Antibody mutations against a molybdopterin synthase sulfur carrier subunit

This site posed a problem of mixed chemistry: exposed hydrophobic side chains shared one surface with polar amides, and lysines sat beside acidic residues. The target was the molybdopterin synthase sulfur carrier subunit from Bacteroidota, and the binder was an antibody Fv.

Target sequence: MKSFKILTFGITREITGQSPLIFESDAANVSELKSALMQQFPALKDLKSLAISVNQQYAEDFDKLETKDEIALIPPVAGG

Starting Fv: VH: QITLKESGPTLVKPTQTLTLTCTFSGFSLSLSLQEFSWIRQPPGKALEWLASIFGSSPLDNNPSLKSRLTVTKDTSKNQVVLTMTNMDPVDTATYYCARLSILRNSDEPSGIWGQGTLVTVSS VL: DIQMTQSPSSLSTSVGDRVTITCRASQDVLEWLAWYQQKPGKAPKLLIYAADTLESGVASRFSGSGSGTDFTFTISSLQPEDVATYFCQQDYLFPWTFGQGTKLEIK

All structures and binding outcomes here were computed, and none was measured. Antibody residues are labelled heavy or light, and numbering runs sequentially along each chain, without a standard antibody scheme. Each mutant was compared with the parent sequence, meaning the best design up to that point.

1. Light Asp91→Gln removed a CDR-L3 charge from a residue that held target Lys5 by a salt bridge and a backbone hydrogen bond. With this mutation engineered in, the target was predicted to find the antibody an essentially unchanged partner. Glutamine kept the backbone bond but lost the salt bridge, and the bridge from heavy Asp60 to target Arg13 also disappeared, suggesting that neither was decisive. The parent sequence stayed.

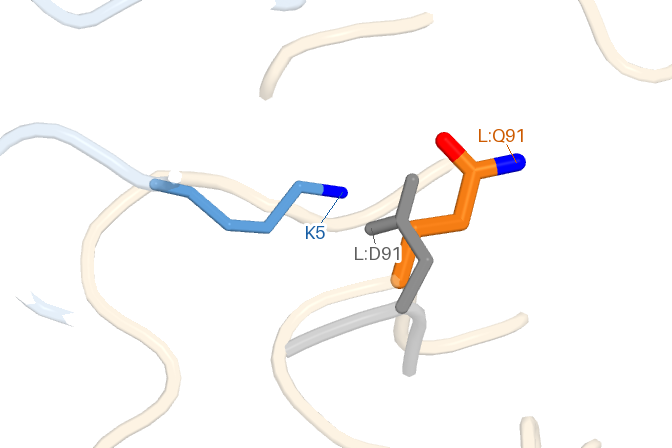
Light Asp91→Gln beside target Lys5, with the old side chain in gray, the new one in orange and the target in blue. These views use one predicted model apiece and draw its polar contacts as dashes; some don't hold up in repeat predictions, and the text doesn't count them.

2. Heavy Ser32→Asp changed a CDR-H1 serine that had no consistent contact with the target. As a result, predicted affinity increased, and the mutation was carried forward. Aspartate hydrogen-bonded to target Tyr58 and rested against it, while neighbouring heavy Leu33 gained contact with target Ser53 and Ile74. A carboxylate is a good acceptor for a tyrosine hydroxyl, and it may have helped seat the loop.

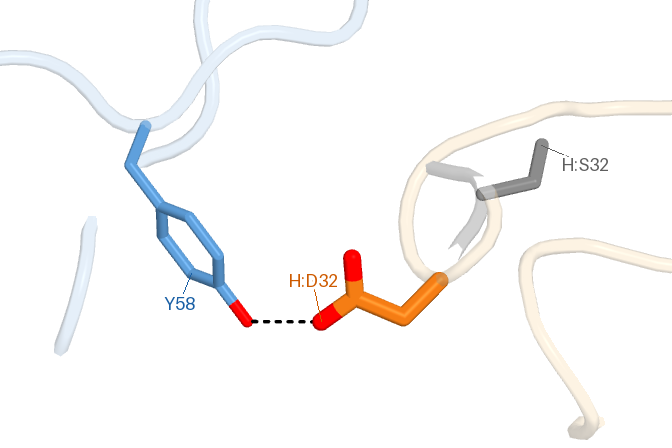
Heavy Ser32→Asp beside target Tyr58.

3. Light Tyr92→Leu replaced a CDR-L3 ring that lay against target Ile22. With leucine there, modelled binding improved, and this became the parent sequence. Leucine kept Ile22 and also packed against target Lys5. Its branched tip probably fitted better between the isoleucine and the hydrocarbon stem of the lysine.

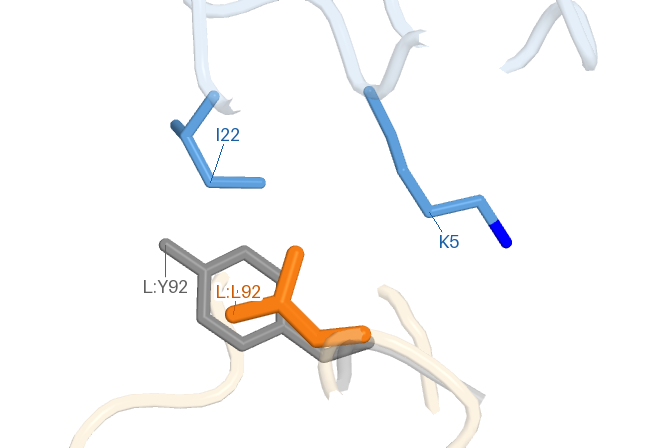
Light Tyr92→Leu with target Lys5 and Ile22.

4. Heavy Leu103→Thr/light Trp32→Arg altered a CDR-H3 leucine touching target Asn55 and Gln56, and a CDR-L1 tryptophan covering target Lys5, Lys68, Asp69 and Glu70. When both were introduced, what we saw in the prediction was steady binding, so neither was kept. Threonine only grazed the leucine's partners. Arginine retained both lysine contacts, formed a salt bridge with target Glu70 and hydrogen-bonded to the target backbone at Thr67 and Asp69. However, it put positive charge near Lys5, and light Asp52 lost its bridge to Lys68. Gains and losses may have cancelled, but the two mutations could not be judged separately.

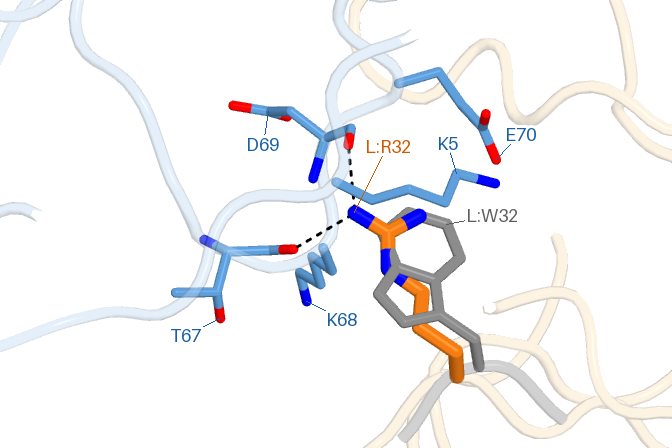
Light Trp32→Arg with target Lys5, Thr67, Lys68, Asp69 and Glu70.

5. Light Trp32→Tyr put a different aromatic in place of the indole that covered target Lys5 and Lys68 through Glu70. As a variant of the parent sequence, it was predicted to be a far weaker binder and was dropped. Tyrosine kept Lys5 and hydrogen-bonded to the backbone of target Thr67, but lost the rest of the packing. The smaller ring apparently could not span this patch.

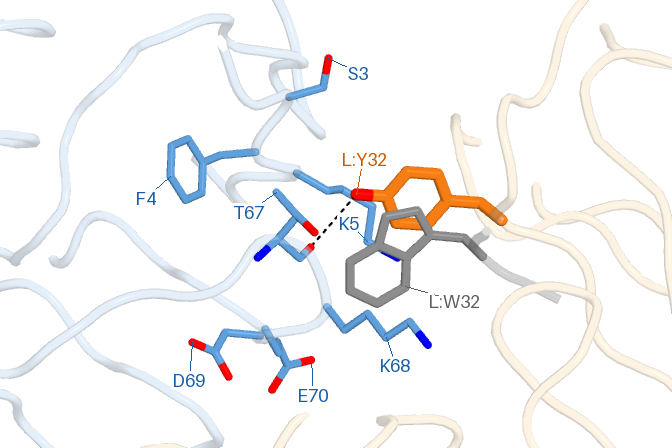
Light Trp32→Tyr among target residues including Lys5, Thr67, Lys68, Asp69 and Glu70.

6. Heavy Leu33→Ile moved the branch point of a CDR-H1 side chain nestled against target Ser53, Gln56, Gln57, Tyr58 and Ile74. This rendered the antibody about equally potent in predicted binding, and leucine stayed. Isoleucine retained all of these contacts except Ser53, so the position seemed to tolerate a modest change in aliphatic shape.

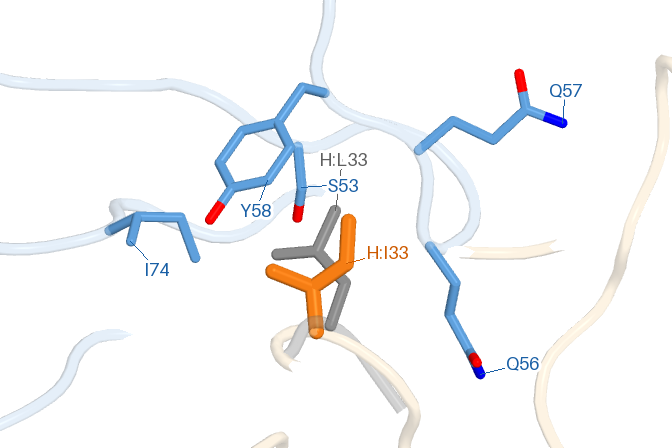
Heavy Leu33→Ile with target Ser53, Gln56, Gln57, Tyr58 and Ile74.

7. Light Trp32→Gln exchanged the ring over target Lys5 and Lys68 through Glu70 for a flexible amide. Once this was built in, the target was expected to find the antibody a much looser partner, so tryptophan remained. Glutamine touched and hydrogen-bonded to Lys5 alone. As with tyrosine, a new hydrogen bond apparently could not make up for leaving the target loop uncovered.

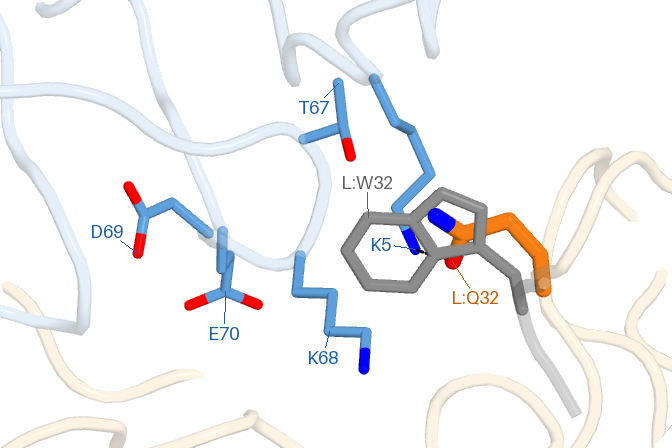
Light Trp32→Gln with target Lys5 and Thr67 through Glu70.

8. Heavy Ser101→Tyr enlarged a CDR-H3 residue that hydrogen-bonded to target Gln56 and Glu70. As a result, computed affinity fell sharply, and the mutant was set aside. Tyrosine lay against target Leu7 and Gln56 and bonded to target Ser53, but the antibody shifted on the target, and heavy Asp32 lost its bond to target Tyr58. The ring was probably too large for the original arrangement.

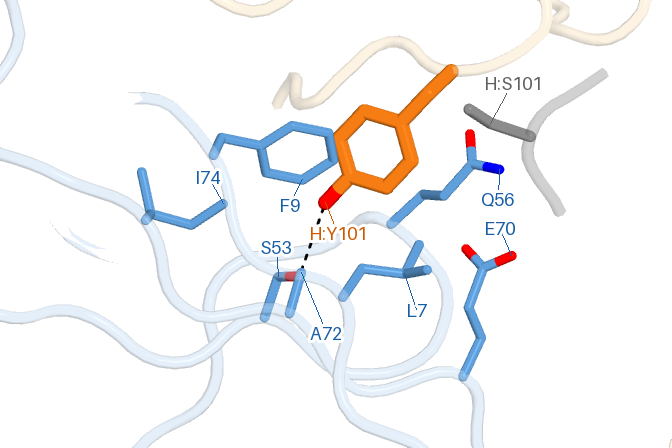
Heavy Ser101→Tyr near target Leu7, Ser53, Gln56 and Glu70, with the old binder laid onto the new pose.

9. Heavy Ser57→Arg lengthened a CDR-H2 residue that touched target Phe9. With arginine, predicted binding improved, and the mutation joined the parent sequence. Its partner was still Phe9. Elsewhere, heavy Glu35 gained a backbone hydrogen bond to target Gln56, and heavy Arg104 lost contact with target Lys68. Arginine can lie favorably across an aromatic ring, but the contacts alone did not explain the gain.

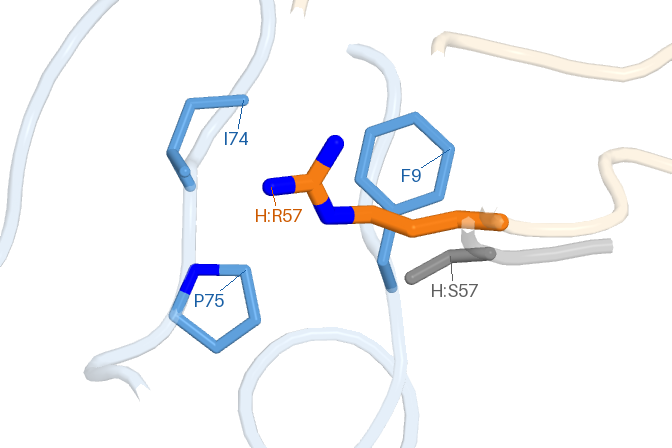
Heavy Ser57→Arg with target Phe9, Ile74 and Pro75.

10. Light Leu92→Val shortened the side chain that met target Lys5 and Ile22. On introducing it, what we saw in the model was looser binding, so leucine was retained. Valine merely brushed those residues and target Pro20, and light Leu93 also lost Ile22. Light Asp91 formed a salt bridge with Lys5, but this seemingly did not offset valine's shorter reach.

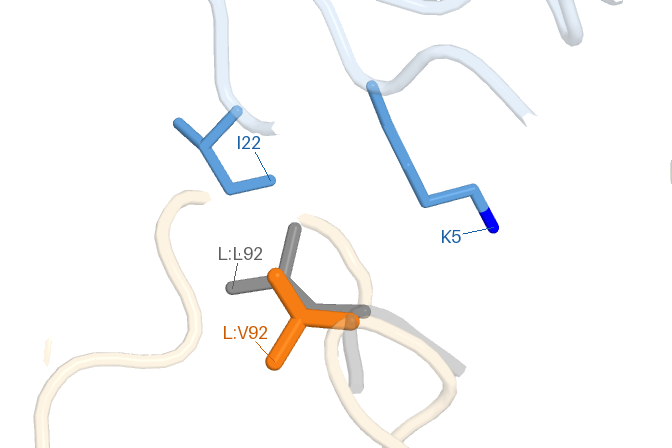
Light Leu92→Val with target Lys5 and Ile22.

11. Heavy Ser30→Leu added hydrophobic bulk at a CDR-H1 position that only skimmed target Tyr58. This variant was predicted to be about as effective a binder as the parent sequence, which stayed in place. Leucine found no lasting target contact, consistent with a peripheral position. The bond from heavy Asp32 to Tyr58 disappeared without evident cost, a caution against crediting that bond alone for the earlier gain.

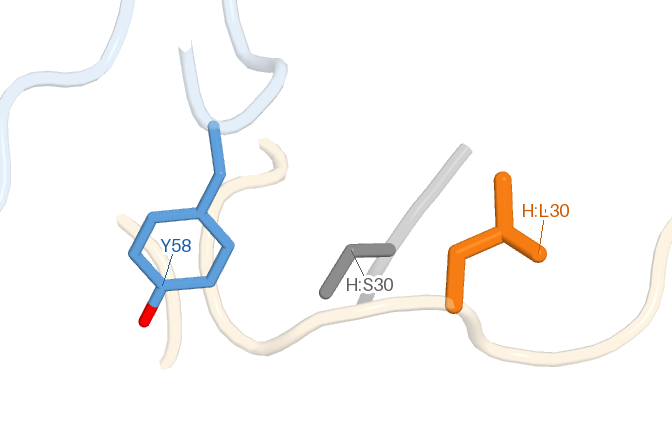
Heavy Ser30→Leu beside target Tyr58.

12. Heavy Leu33→Arg placed a charge where leucine contacted target Ser53, Gln56, Gln57, Tyr58 and Ile74. In the prediction, it rendered the antibody less potent at binding, and it was not kept. Arginine still lay along Gln56 through Tyr58 and bonded to the Gln56 backbone, but lost Ser53 and Ile74. Since isoleucine had given up Ser53 harmlessly, losing Ile74 or partly burying a charge was the likelier cost.

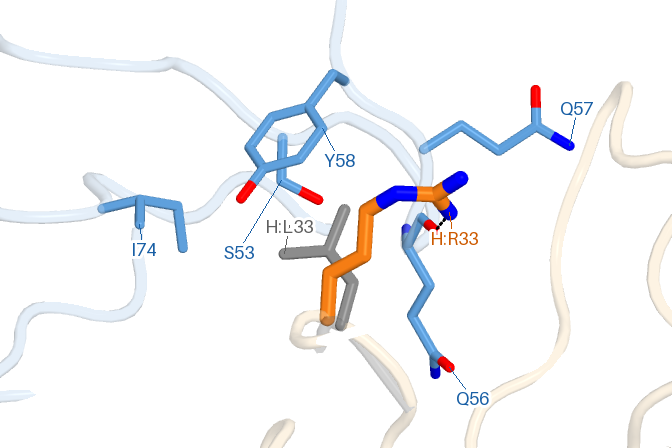
Heavy Leu33→Arg with target Ser53, Gln56, Gln57, Tyr58 and Ile74.

13. Light Leu93→Asp put an acid in place of a CDR-L3 leucine resting on target Ile22. With this engineered in, the target was predicted to find the antibody a looser partner, and the parent sequence stood. Aspartate made only glancing contact with target Pro20, and light Leu92 came away from target Lys5. A short, charged side chain was probably a poor match for this nonpolar patch.

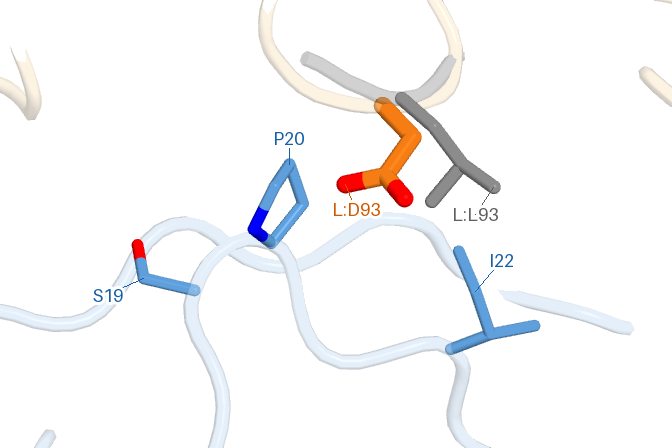
Light Leu93→Asp with target Ser19, Pro20 and Ile22.

14. Light Leu92→Phe returned a ring to the position touching target Lys5 and Ile22. As a result, modelled affinity decreased, and leucine again stayed. Phenylalanine packed against Ile22 only, just as the original tyrosine had. Taken with valine, this suggested that hydrophobicity was not enough, and that the side chain needed a shape able to meet both partners.

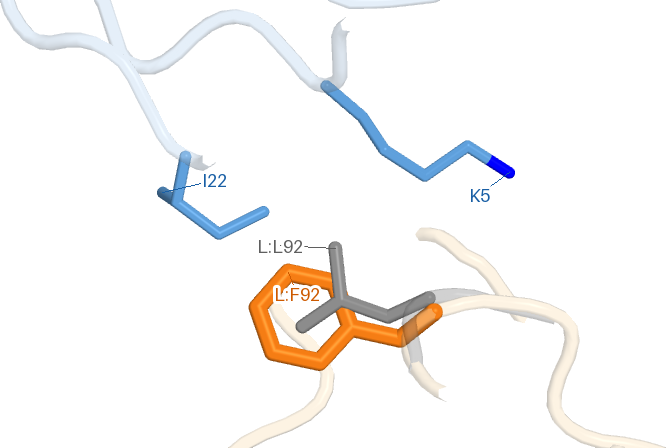
Light Leu92→Phe with target Lys5 and Ile22.

15. Heavy Arg57→Ala trimmed the side chain on target Phe9 to a methyl group. With alanine, predicted binding weakened, so arginine was kept. Alanine still touched Phe9, but the backbone bond between heavy Glu35 and target Gln56 was lost, as was packing between heavy Arg104 and target Glu66. Both serine and alanine fell short of arginine, pointing to its length or charge without distinguishing between them.

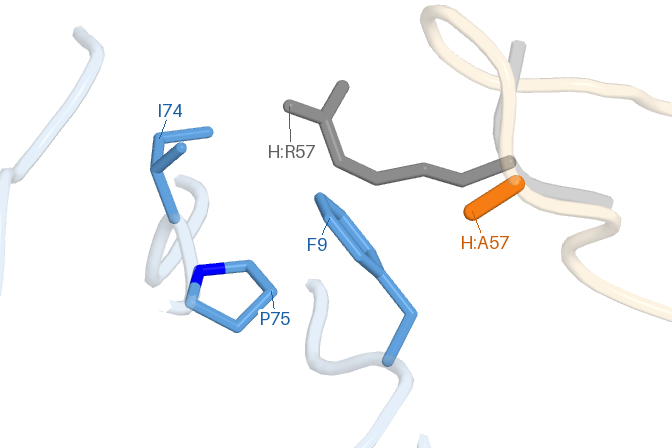
Heavy Arg57→Ala with target Phe9, Ile74 and Pro75.

16. Heavy Ile102→Asn/light Thr53→Asp changed a CDR-H3 isoleucine in faint contact with target Asn55, Lys68 and Glu70, and a CDR-L2 threonine that scarcely reached Lys68. When the pair was introduced, what we saw was tighter predicted binding, and both were carried forward. Asparagine hydrogen-bonded to the Lys68 backbone, while aspartate formed a salt bridge with its side chain. Light Glu31 and heavy Arg104 also closed against that lysine, the latter bringing a like charge nearby. Fuller engagement of Lys68 plausibly explained the gain, though neither mutation was tested alone.

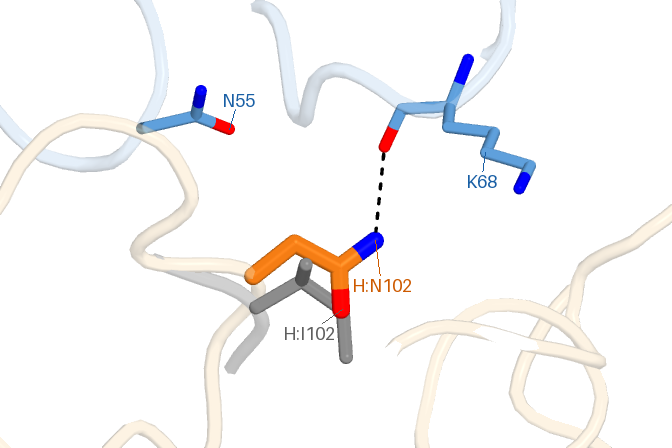
Heavy Ile102→Asn with target Asn55 and Lys68.

17. Heavy Glu35→Lys/heavy Asn105→Tyr reversed a CDR-H1 negative charge close to target Glu70 and replaced a CDR-H3 residue with no stable target contact. This variant was predicted to bind about as well as the parent sequence and was not adopted. Lysine formed a salt bridge with Glu70 but sat near target Lys5, perhaps trading one repulsion for another. Tyrosine hydrogen-bonded to target Glu66, while heavy Leu103 lost contact with target Asn55.

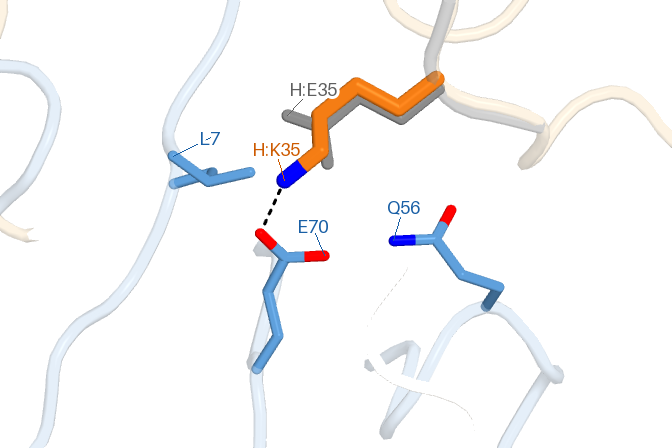
Heavy Glu35→Lys with target Leu7, Gln56 and Glu70.

The best design overall was mutant 16, which carried heavy Ser32→Asp/Ser57→Arg/Ile102→Asn and light Thr53→Asp/Tyr92→Leu. It was predicted to bind far better than the starting Fv, and its interface was modelled with confidence.

Final Fv: VH: QITLKESGPTLVKPTQTLTLTCTFSGFSLSLDLQEFSWIRQPPGKALEWLASIFGSRPLDNNPSLKSRLTVTKDTSKNQVVLTMTNMDPVDTATYYCARLSNLRNSDEPSGIWGQGTLVTVSS VL: DIQMTQSPSSLSTSVGDRVTITCRASQDVLEWLAWYQQKPGKAPKLLIYAADDLESGVASRFSGSGSGTDFTFTISSLQPEDVATYFCQQDLLFPWTFGQGTKLEIK

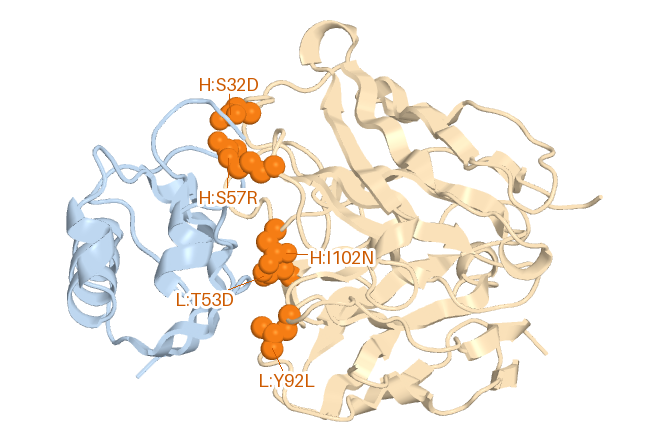
The whole final complex, with the target in pale blue, the antibody in pale orange and side chains that differ from the start as orange spheres.

On the light chain, the predictions favored broad coverage of target Lys5 and the Lys68 to Glu70 loop by light Trp32. Arginine also spanned that patch, but was tried only in a double mutant. Light Leu92 and Leu93 supplied the aliphatic surface for target Ile22, with Leu92 also reaching Lys5. Target Lys68 was best served by a polar, acidic surround, in which light Asp52 and Asp53 met its charge and heavy Asn102 met its backbone.

Elsewhere on the heavy chain, the predictions favored aspartate at 32 beside target Tyr58, leucine or isoleucine at 33 reaching target Ile74, a small serine at 101 against target Gln56, and arginine at 57 on target Phe9. Heavy Phe54 and Leu59 also covered Phe9, and heavy Arg104 paired with target Glu66 and Asp69, although these antibody positions were never varied.

The choices to avoid, on this computed evidence, were above all tyrosine or glutamine at light 32 and a bulky ring at heavy 101. Rings or valine at light 92, aspartate at light 93, arginine at heavy 33 and small residues at heavy 57 were also disfavored. A new hydrogen bond or salt bridge was generally a poor trade when it came at the expense of existing packing.